Client: The target is a hydrolase with this sequence: MNKKTAVIGTLLSATGLVISIPTSAEAATSTQQKAYNFAYAQYQQGDKYAWGATGFRYYDCSGLVWRSFEQAGKNWKRYNAHDQRRYQTNDITASQRKVGDLIFFKRKGSSTYTHVGIYAGSGYMINAVNGNTYKGVRKGKVVDGYWNKYYNADYRRVK

The starting binder is this nanobody: QVQLVESGGGVVQPGRSLRLSCAASGSISSINTMGWYRQAPGKQRELVASIIIRRGITNYADSVKGRFTISRDNSKNTMYLQMNSLKPEDTAVYYCYALAIYGGPNSGGTIEMYWGQGTQVTVSS

Predicted starting complex, target first:
């Protein structure tokens, strides 16, 4: 039996011994892991930024998220970041975040979310950015200077 | 609203060519991106080719690079997919799509995705 990061199931044997079998509980996070793996591959191949784009080598911030989950098997509507957050995600706390959860950003003092990334673990994210210093599909720290300094972050889980 | 109508599908032998057409009407000026998906029986749909209208950037799935060419005729509001050196693996229903953005080019615009009815391409001996 190959080990998985899934919830352990229990199976009774003929000797009455309880045998733990990995379940697919982490398959509930498997869609998130597949979406993350896709986004990470776009980062590795140096994909670029284009407003409105959803692939192949060009993405905007919400387009990368949309296609990453589409590649993981999700059928969902293509929204900008603000509407993606409000219509397609559930609120979570920062401590509940897992790889493949989303991080939405609004500038401090704004009510509008204008950016989104995919949480990569260890305080990192994958996102498509159109900045002077960081352009294209990048892996960067969520709390690294720029985002923490100018934006409020909101952690969300895809429905 | 954007309406998309595909045409040009058919049955052909391996190694032959087909050209698909996708005529767009309605809110044409709102279209940001157009392209082609395909879906073979029992498989997930897959993105085949795209064109980012504003920048003229074309992109292709690895499986079709060098064989397929996406293009647009602005005077007819028609997108084409030239499919050369067709293989049995290319057999699928081909869907034209358009991504439109309403309310301006900035992050506040409403995004809508539109699909054609599909056209069957069958590559078999």
């Amino acid at each position: 039996m190959n080990k998985k990061t899934a919830v352990i199931g229990t199976l009774l044997s003929a000797t009455g011994l309880v045998i733990s079998i990995p379940t697919s509980a982490e398959a509930a996070t498997s869609t998130q892991q597949k979406a993350y793996n896709f986004a990470y591959a776009q980062y590795q191949q140096g994909d670029k930024y284009a407003w409105g784009a959803t692939g192949f080598r060009y993405y905007d911030c919400s387009g990368l998220v949309w296609r990453s989950f589409e590649q993981a098997g999700k059928n969902w509507k293509r929204y900008n970041a603000h509407d993606q957050r409000r219509y397609q995600t559930n609120d979570i706390t920062a401590s509940q975040r897992k790889v493949g959860d989303l991080i939405f950003f609004k500038r401090k003092g704004s009510s509008t979310y204008t950016h989104v990334g995919i949480y990569a673990g260890s305080g990192y994210m994958i996102n498509a950015v159109n900045g002077n210093t960081y352009k294209g599909v990048r892996k960067g720290k969520v709390v690294d200077g720029y985002w923490n300094k100018y934006y409020n972050a909101d952690y969300r889980r895809v429905k | 609203q954007v309406q998309l109508v595909e045409s040009g599908g058919g049955v052909v032998q391996p190694g032959r060519s087909l050209r698909l057409s996708c005529a767009a009407s309605g809110s044409i000026s709102s279209i940001n991106t157009m392209g082609w998906y395909r879906q073979a029986p029992g498989k997930q749909r897959e993105l085949v080719a795209s064109i980012i209208i504003r920048r003229g950037i074309t992109n292709y799935a690895d499986s079709v690079k060098g064989r397929f060419t996406i293009s647009r005729d602005n005077s007819k509001n028609t997108m084409y997919l030239q499919m050369n050196s067709l293989k049995p693996e290319d057999t699928a229903v081909y869907y034209c799509y358009a991504l439109a953005i309403y309310g301006g080019p900035n992050s506040g615009g409403t995004i809508e995705m539109y699909w054609g009815q599909g056209t069957q391409v069958t590559v078999s001996s």

How does it sit?

Consultant: Every structure and binding verdict here comes from computation, not measurement. Numbering is sequential along each chain.

In the binder's CDR3, Ile101 and Pro105 rest on target Trp51, while Leu99, Ile111 and Met113 cover a patch formed by target Trp66 and Arg78 through Asn80. CDR2 lies along the target loop carrying Phe56 and Tyr58. The framework contributes too: Tyr37 hydrogen-bonds to target Glu70, and Leu47 meets target Phe56 and Arg67. This design is our first incumbent, the running best on which each mutant is built.

Client: What about asparagine 59 to lysine with glycine 108 to histidine?

Consultant: Asn59 sits against target Phe56, and Gly108 grazes target Asn80. The mutant is predicted to bind much worse, with no reliable pose. Lysine may be repelled by nearby target Arg57, but either substitution could be responsible.

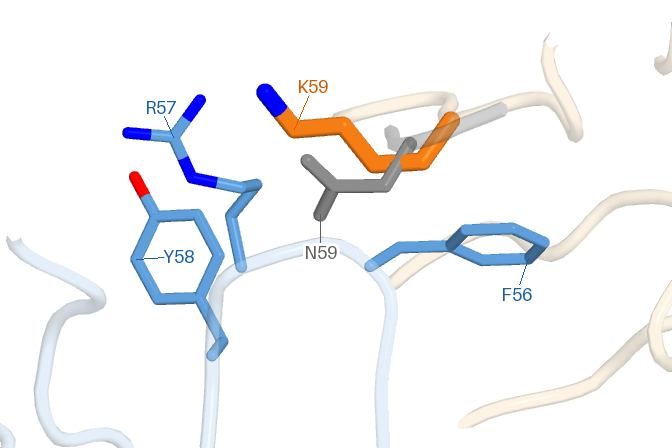
Asparagine 59 to lysine near target Phe56, Arg57 and Tyr58, with the old side chain gray, the new one orange and target residues blue. Dashes in these pictures mark polar contacts in a single prediction; the text counts only contacts that most of the models share.

Client: And arginine 55 to leucine?

Consultant: Arg55 hydrogen-bonds to the backbone of target Tyr49. Predicted binding is about the same, so the incumbent stays. Leucine only brushes target Ala50, which suggests the hydrogen bond is dispensable.

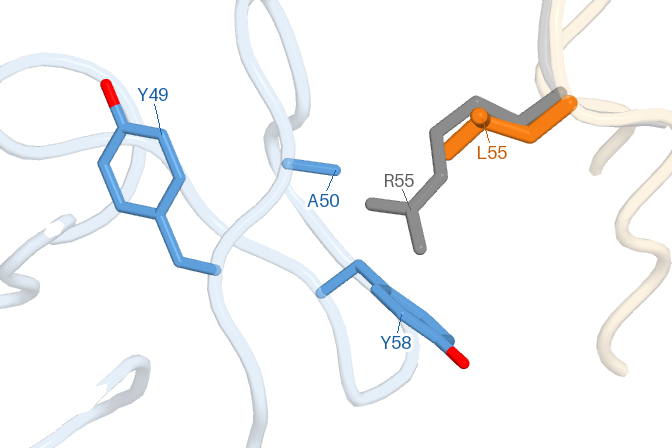
Arginine 55 to leucine beside target Tyr49, Ala50 and Tyr58.

Client: Glycine 104 to isoleucine, isoleucine 111 to aspartate and methionine 113 to tryptophan?

Consultant: Gly104 skims target Trp51, Ile111 lies against target Arg78, Tyr79 and Asn80, and Met113 meets target Trp66. The combination is expected to hurt badly, and no dependable pose emerges. Burying a charge at 111 or crowding 113 might explain it.

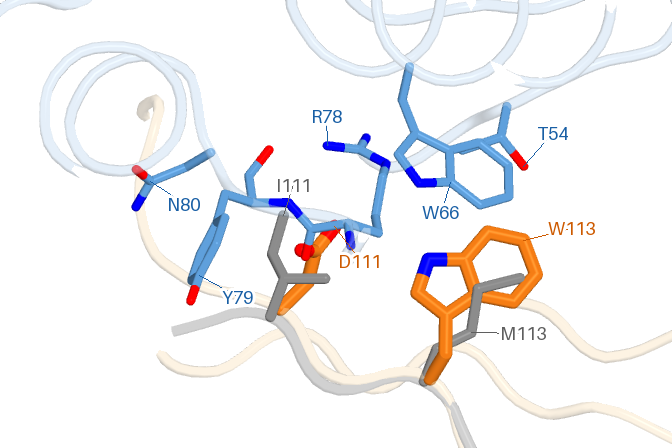
Isoleucine 111 to aspartate and methionine 113 to tryptophan, laid onto the incumbent's pose near target Trp66, Arg78, Tyr79 and Asn80.

Client: Suppose isoleucine 111 to aspartate comes with asparagine 59 to isoleucine and glycine 104 to tyrosine?

Consultant: Ile111 covers target Arg78 through Asn80, Asn59 contacts target Phe56, and Gly104 just reaches target Trp51. This mutant is also predicted to bind far worse and cannot be placed with confidence. The shared aspartate is a suspect, though it never appears alone.

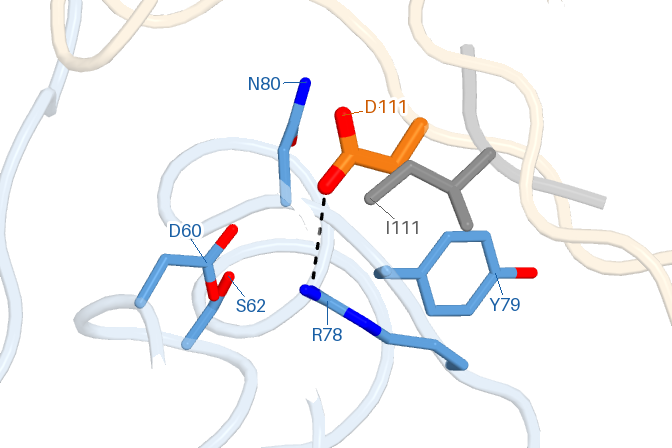
Isoleucine 111 to aspartate among target Asp60, Arg78, Tyr79 and Asn80.

Client: What does threonine 58 to isoleucine do?

Consultant: Binder Thr58 has no consistent contact with the target. The substitution is expected to make little difference and is not kept. Isoleucine finds no steady partner either, which probably explains the indifference.

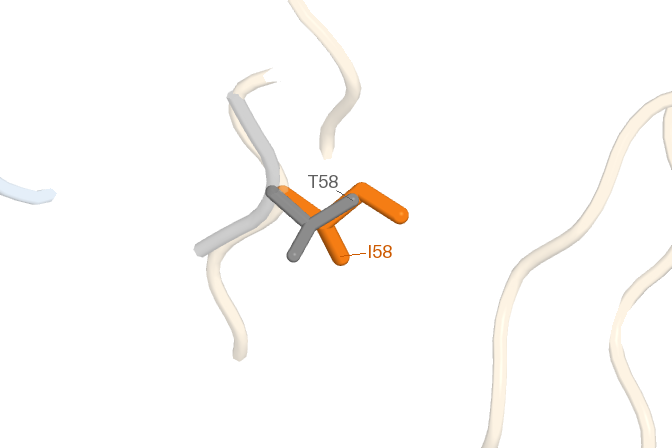
Threonine 58 to isoleucine, with no target residue near enough to draw.

Client: Asparagine 32 to leucine, isoleucine 111 to glutamate and methionine 113 to isoleucine?

Consultant: Asn32, in CDR1, lightly touches target Trp51, Gly52 and Ala53. Ile111 rests on target Arg78 through Asn80, and Met113 on target Trp66. Together the substitutions are expected to hurt severely, leaving no trustworthy pose. Target Arg78 might seem to invite an acid at 111, but target Asp60 is also close and may repel one.

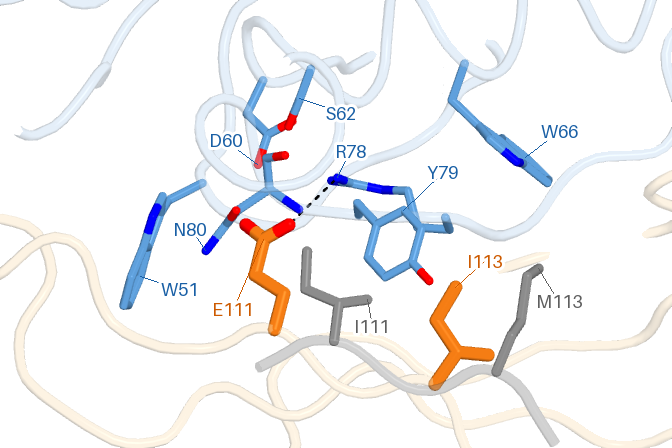
Isoleucine 111 to glutamate and methionine 113 to isoleucine near target Asp60, Trp66 and Arg78.

Client: How about isoleucine 101 to methionine with isoleucine 111 to glutamine?

Consultant: Ile101 leans on target Trp51, and Ile111 on target Arg78 through Asn80. The mutant is predicted to bind much worse, and its placement is uncertain. Glutamine is neutral, so polarity itself may be unwelcome at 111, although Met101 could share the blame.

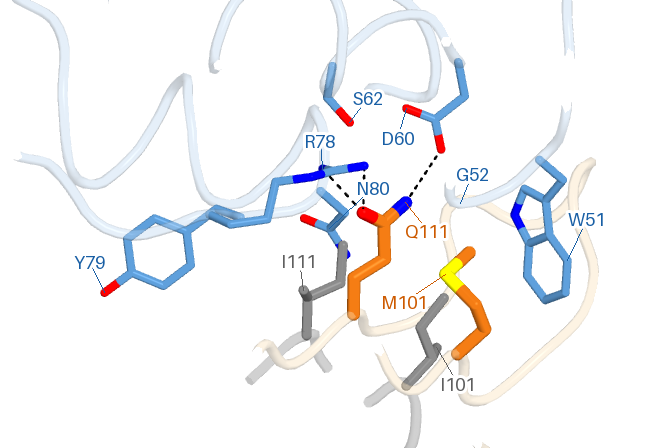
Isoleucine 111 to glutamine and isoleucine 101 to methionine near target Trp51, Arg78 and Asn80.

Client: Asparagine 59 to aspartate with isoleucine 111 to leucine?

Consultant: Asn59 touches target Phe56, while Ile111 spans target Arg78 through Asn80. This mutant is predicted to bind far better and becomes the incumbent.

Asp59 fits against target Gly55 through Arg57 and hydrogen-bonds to the backbone of target Phe56, Arg57 and Tyr58. Leu111 keeps the old contacts and adds target Trp51. Binder Thr33 gains a hydrogen bond to the backbone of target Gly52, though binder Ser50, Ile52 and Arg55 lose contacts. A carboxylate plausibly suits backbone amides beside an arginine, and leucine preserves nonpolar packing, but neither earns sole credit.

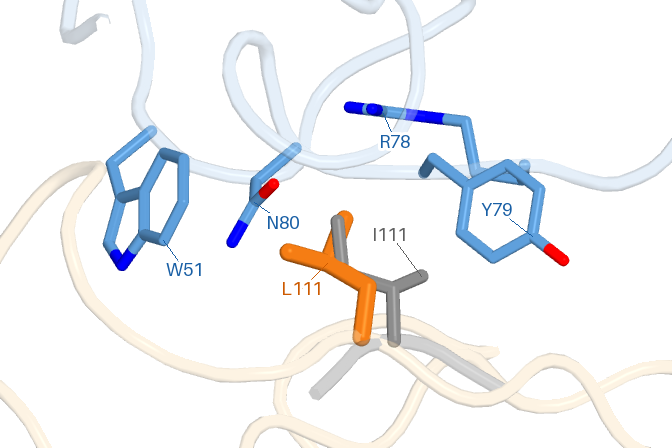
Isoleucine 111 to leucine among target Trp51, Arg78, Tyr79 and Asn80.

Client: Asparagine 32 to leucine, isoleucine 101 to glycine and leucine 111 back to isoleucine?

Consultant: Asn32 grazes target Trp51 and Gly52. Ile101 and Leu111 both press on that tryptophan, with Leu111 also covering target Arg78 through Asn80. The set is expected to help, and all three carry forward.

Leu32 now nestles against target Trp51 and Gly52, Gly101 hardly reaches the ring, and Ile111 contacts target Trp51, Arg78 and Asn80. Binder Ile52 regains target Tyr58 and binder Leu99 gains target Thr54, while Asp59 loses some backbone bonds. Leu32 may take over covering the ring from position 101.

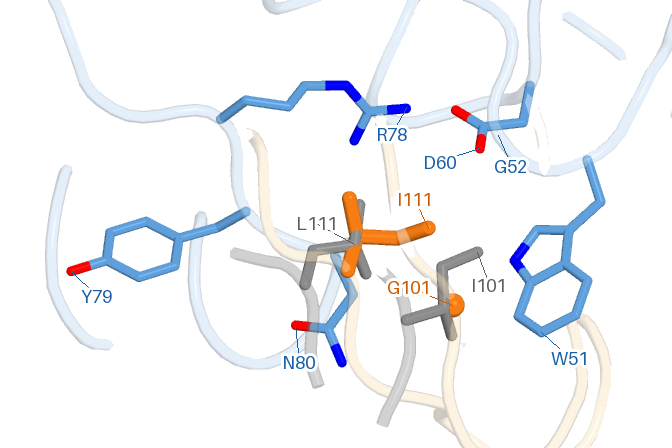
Leucine 111 to isoleucine and isoleucine 101 to glycine near target Trp51, Gly52, Arg78 and Asn80.

Client: Leucine 99 to serine, glycine 108 to asparagine and isoleucine 111 to tyrosine?

Consultant: Leu99 meets target Thr54 and Arg78, Gly108's backbone bonds to target Asn80, and Ile111 contacts target Trp51, Arg78 and Asn80. The mutant is predicted to bind worse, so the incumbent holds.

Tyr111 hydrogen-bonds to target Trp51 and Asp60, and Asn108 keeps the backbone bond while adding contact with target Thr112. However, Ser99 merely skims target Gly52, and binder Thr33 loses its bond there. Lost packing at 99 may outweigh the new hydrogen bonds.

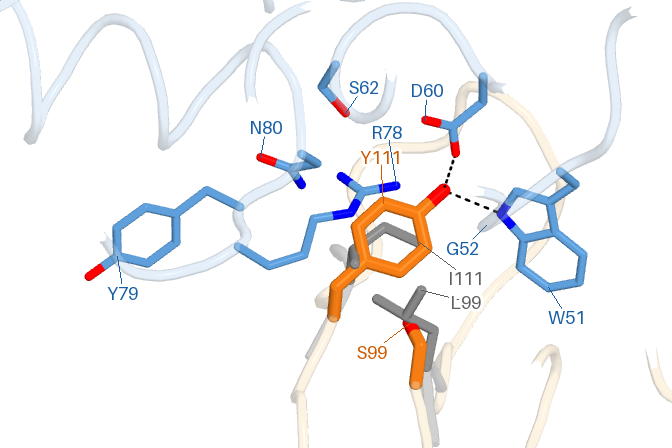
Isoleucine 111 to tyrosine and leucine 99 to serine near target Trp51, Gly52, Asp60 and Arg78.

Client: Isoleucine 111 to valine on its own?

Consultant: Ile111 sits among target Trp51, Arg78 and Asn80. Predicted binding hardly moves, and isoleucine stays. Valine trades target Trp51 for Tyr79, while binder Leu99 loses target Thr54. A smaller nonpolar side chain apparently suffices.

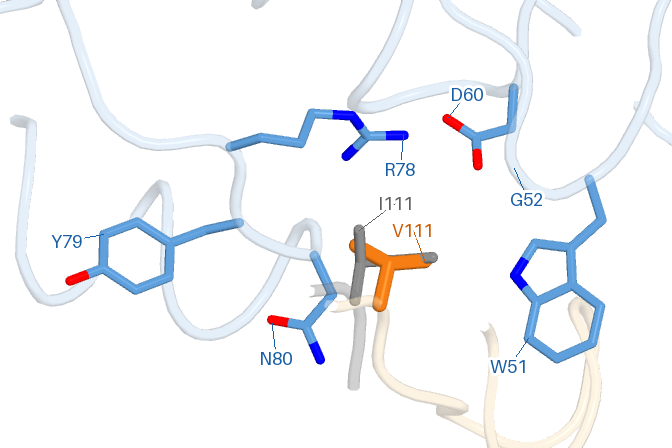
Isoleucine 111 to valine beside target Trp51, Arg78, Tyr79 and Asn80.

Client: And leucine 99 to isoleucine?

Consultant: Leu99 lies against target Thr54 and Arg78. This substitution is expected to help, giving a new incumbent. Ile99 contacts target Gly52 and Thr54, and binder Ile111 picks up target Tyr79. The two side chains are isomers, so shape is the likely reason: branching nearer the backbone may fit this loop more snugly.

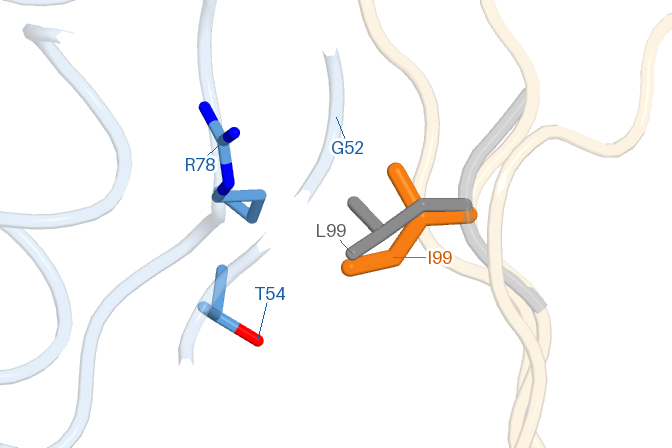
Leucine 99 to isoleucine beside target Gly52, Thr54 and Arg78.

Client: Serine 50 to glycine, isoleucine 52 to valine and isoleucine 99 to glutamate?

Consultant: Binder Ser50 bonds to the backbone of target Gly55, binder Ile52 rests on target Tyr58, and Ile99 meets target Gly52 and Thr54. The mutant is predicted to bind far worse, without a credible pose, and is dropped. Burying a charge at 99 is a plausible cause, though trimming CDR2 may contribute.

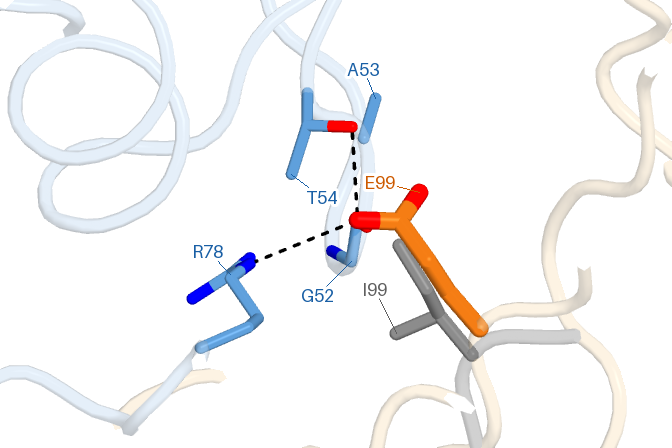
Isoleucine 99 to glutamate near target Gly52, Ala53, Thr54 and Arg78.

Client: What happens with threonine 110 to glutamine?

Consultant: Thr110 makes glancing contact with target Trp51 and Asn80. The expected effect is neutral, so threonine remains. Glutamine also brushes target Asp83, and binder Gly108 gains a backbone bond to target Asn80, but position 110 seems too peripheral to matter much.

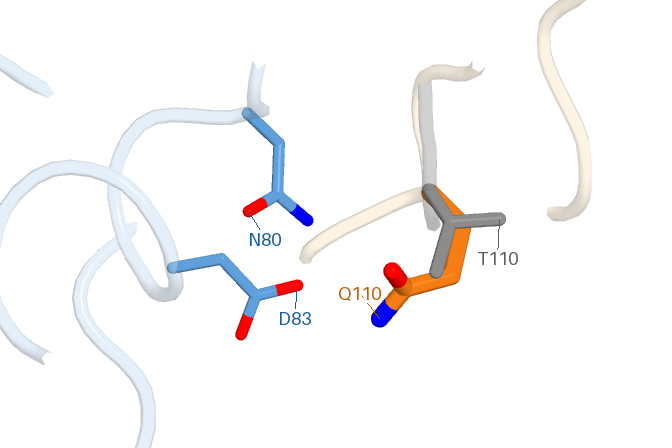
Threonine 110 to glutamine near target Asn80 and Asp83.

Client: Proline 105 to methionine?

Consultant: Pro105 rests on target Trp51. The mutant is predicted to bind about as well, leaving the incumbent in place. Methionine covers the same ring, so either nonpolar side chain appears adequate.

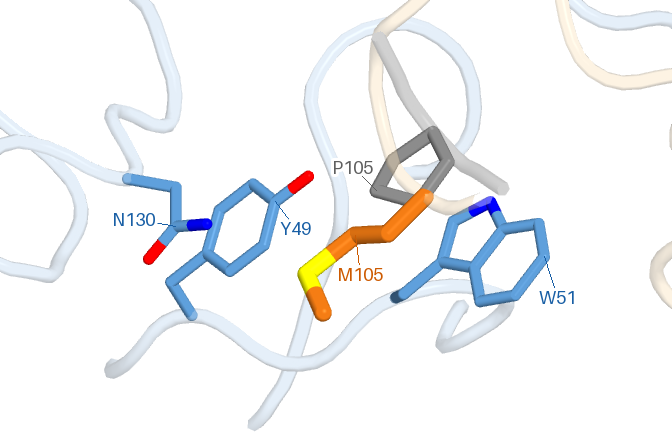
Proline 105 to methionine near target Tyr49, Trp51 and Asn130.

Client: How does glycine 109 to lysine fare?

Consultant: Gly109 hydrogen-bonds through its backbone to target Asn80. Predicted binding is essentially unchanged, and lysine is not adopted. The bond persists, presumably because it needs no particular side chain.

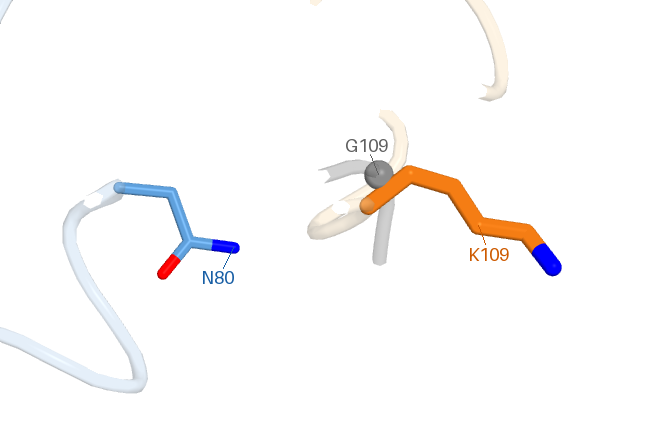
Glycine 109 to lysine beside target Asn80.

Client: Arginine 55 to phenylalanine with isoleucine 99 back to leucine?

Consultant: Arg55 bonds to the backbone of target Tyr49, and Ile99 fits against target Gly52 and Thr54. The pair is expected to hurt and is not kept. Phe55 has no steady contact, Leu99 returns to target Thr54 and Arg78, and binder Ile111 loses target Tyr79. Undoing the earlier gain at 99 probably matters, though phenylalanine may add a cost.

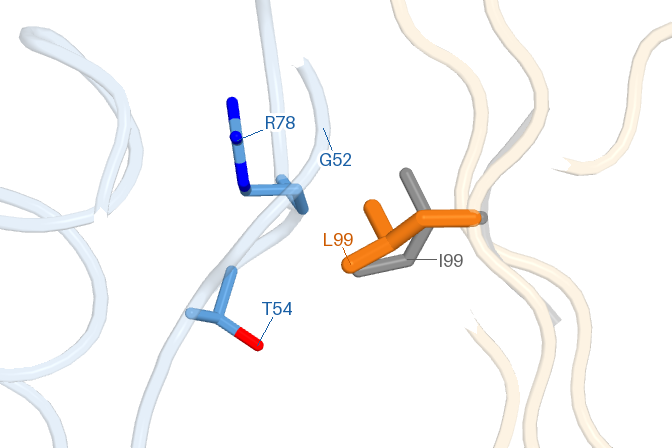
Isoleucine 99 to leucine beside target Gly52, Thr54 and Arg78.

Client: Which design comes out best overall?

Consultant: The incumbent that acquires Ile99: QVQLVESGGGVVQPGRSLRLSCAASGSISSILTMGWYRQAPGKQRELVASIIIRRGITDYADSVKGRFTISRDNSKNTMYLQMNSLKPEDTAVYYCYAIAGYGGPNSGGTIEMYWGQGTQVTVSS

It differs from the start by asparagine 32 to leucine, asparagine 59 to aspartate, leucine 99 to isoleucine and isoleucine 101 to glycine. It is predicted to bind far better, with a confidently modelled interface.

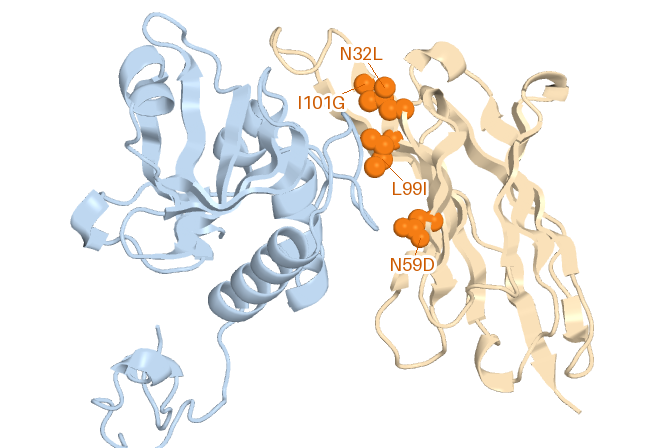
The whole final complex, with the target pale blue, the binder pale orange and side chains that differ from the start as orange spheres.

Client: So what does this target want from a binder?

Consultant: The predictions favor branched nonpolar side chains against target Trp51 through Thr54 and Arg78 through Asn80. At binder 99, isoleucine over leucine is the only gain traced to a single substitution. At 111, isoleucine, leucine and valine all appear acceptable. Leucine at 32 against target Trp51 and aspartate at 59 against target Phe56 belong to favored combinations, though their separate contributions are unknown.

Around this core, the modelled binder keeps nonpolar cover from Leu47 on target Phe56, Ile52 and Ile57 on target Tyr58, and Met113 on target Trp66. Framework Tyr37 and Arg45 offer target Glu70 a hydrogen bond and a salt bridge. None of these is varied alone. Binder positions 55, 58, 105, 109 and 110 each tolerate a single substitution without predicted gain.

The predictions disfavor mutants with acidic or polar residues at 99 or 111, or with lysine or isoleucine at 59, although those always come with other substitutions. They favor keeping close nonpolar packing in the core over trading it for extra hydrogen bonds.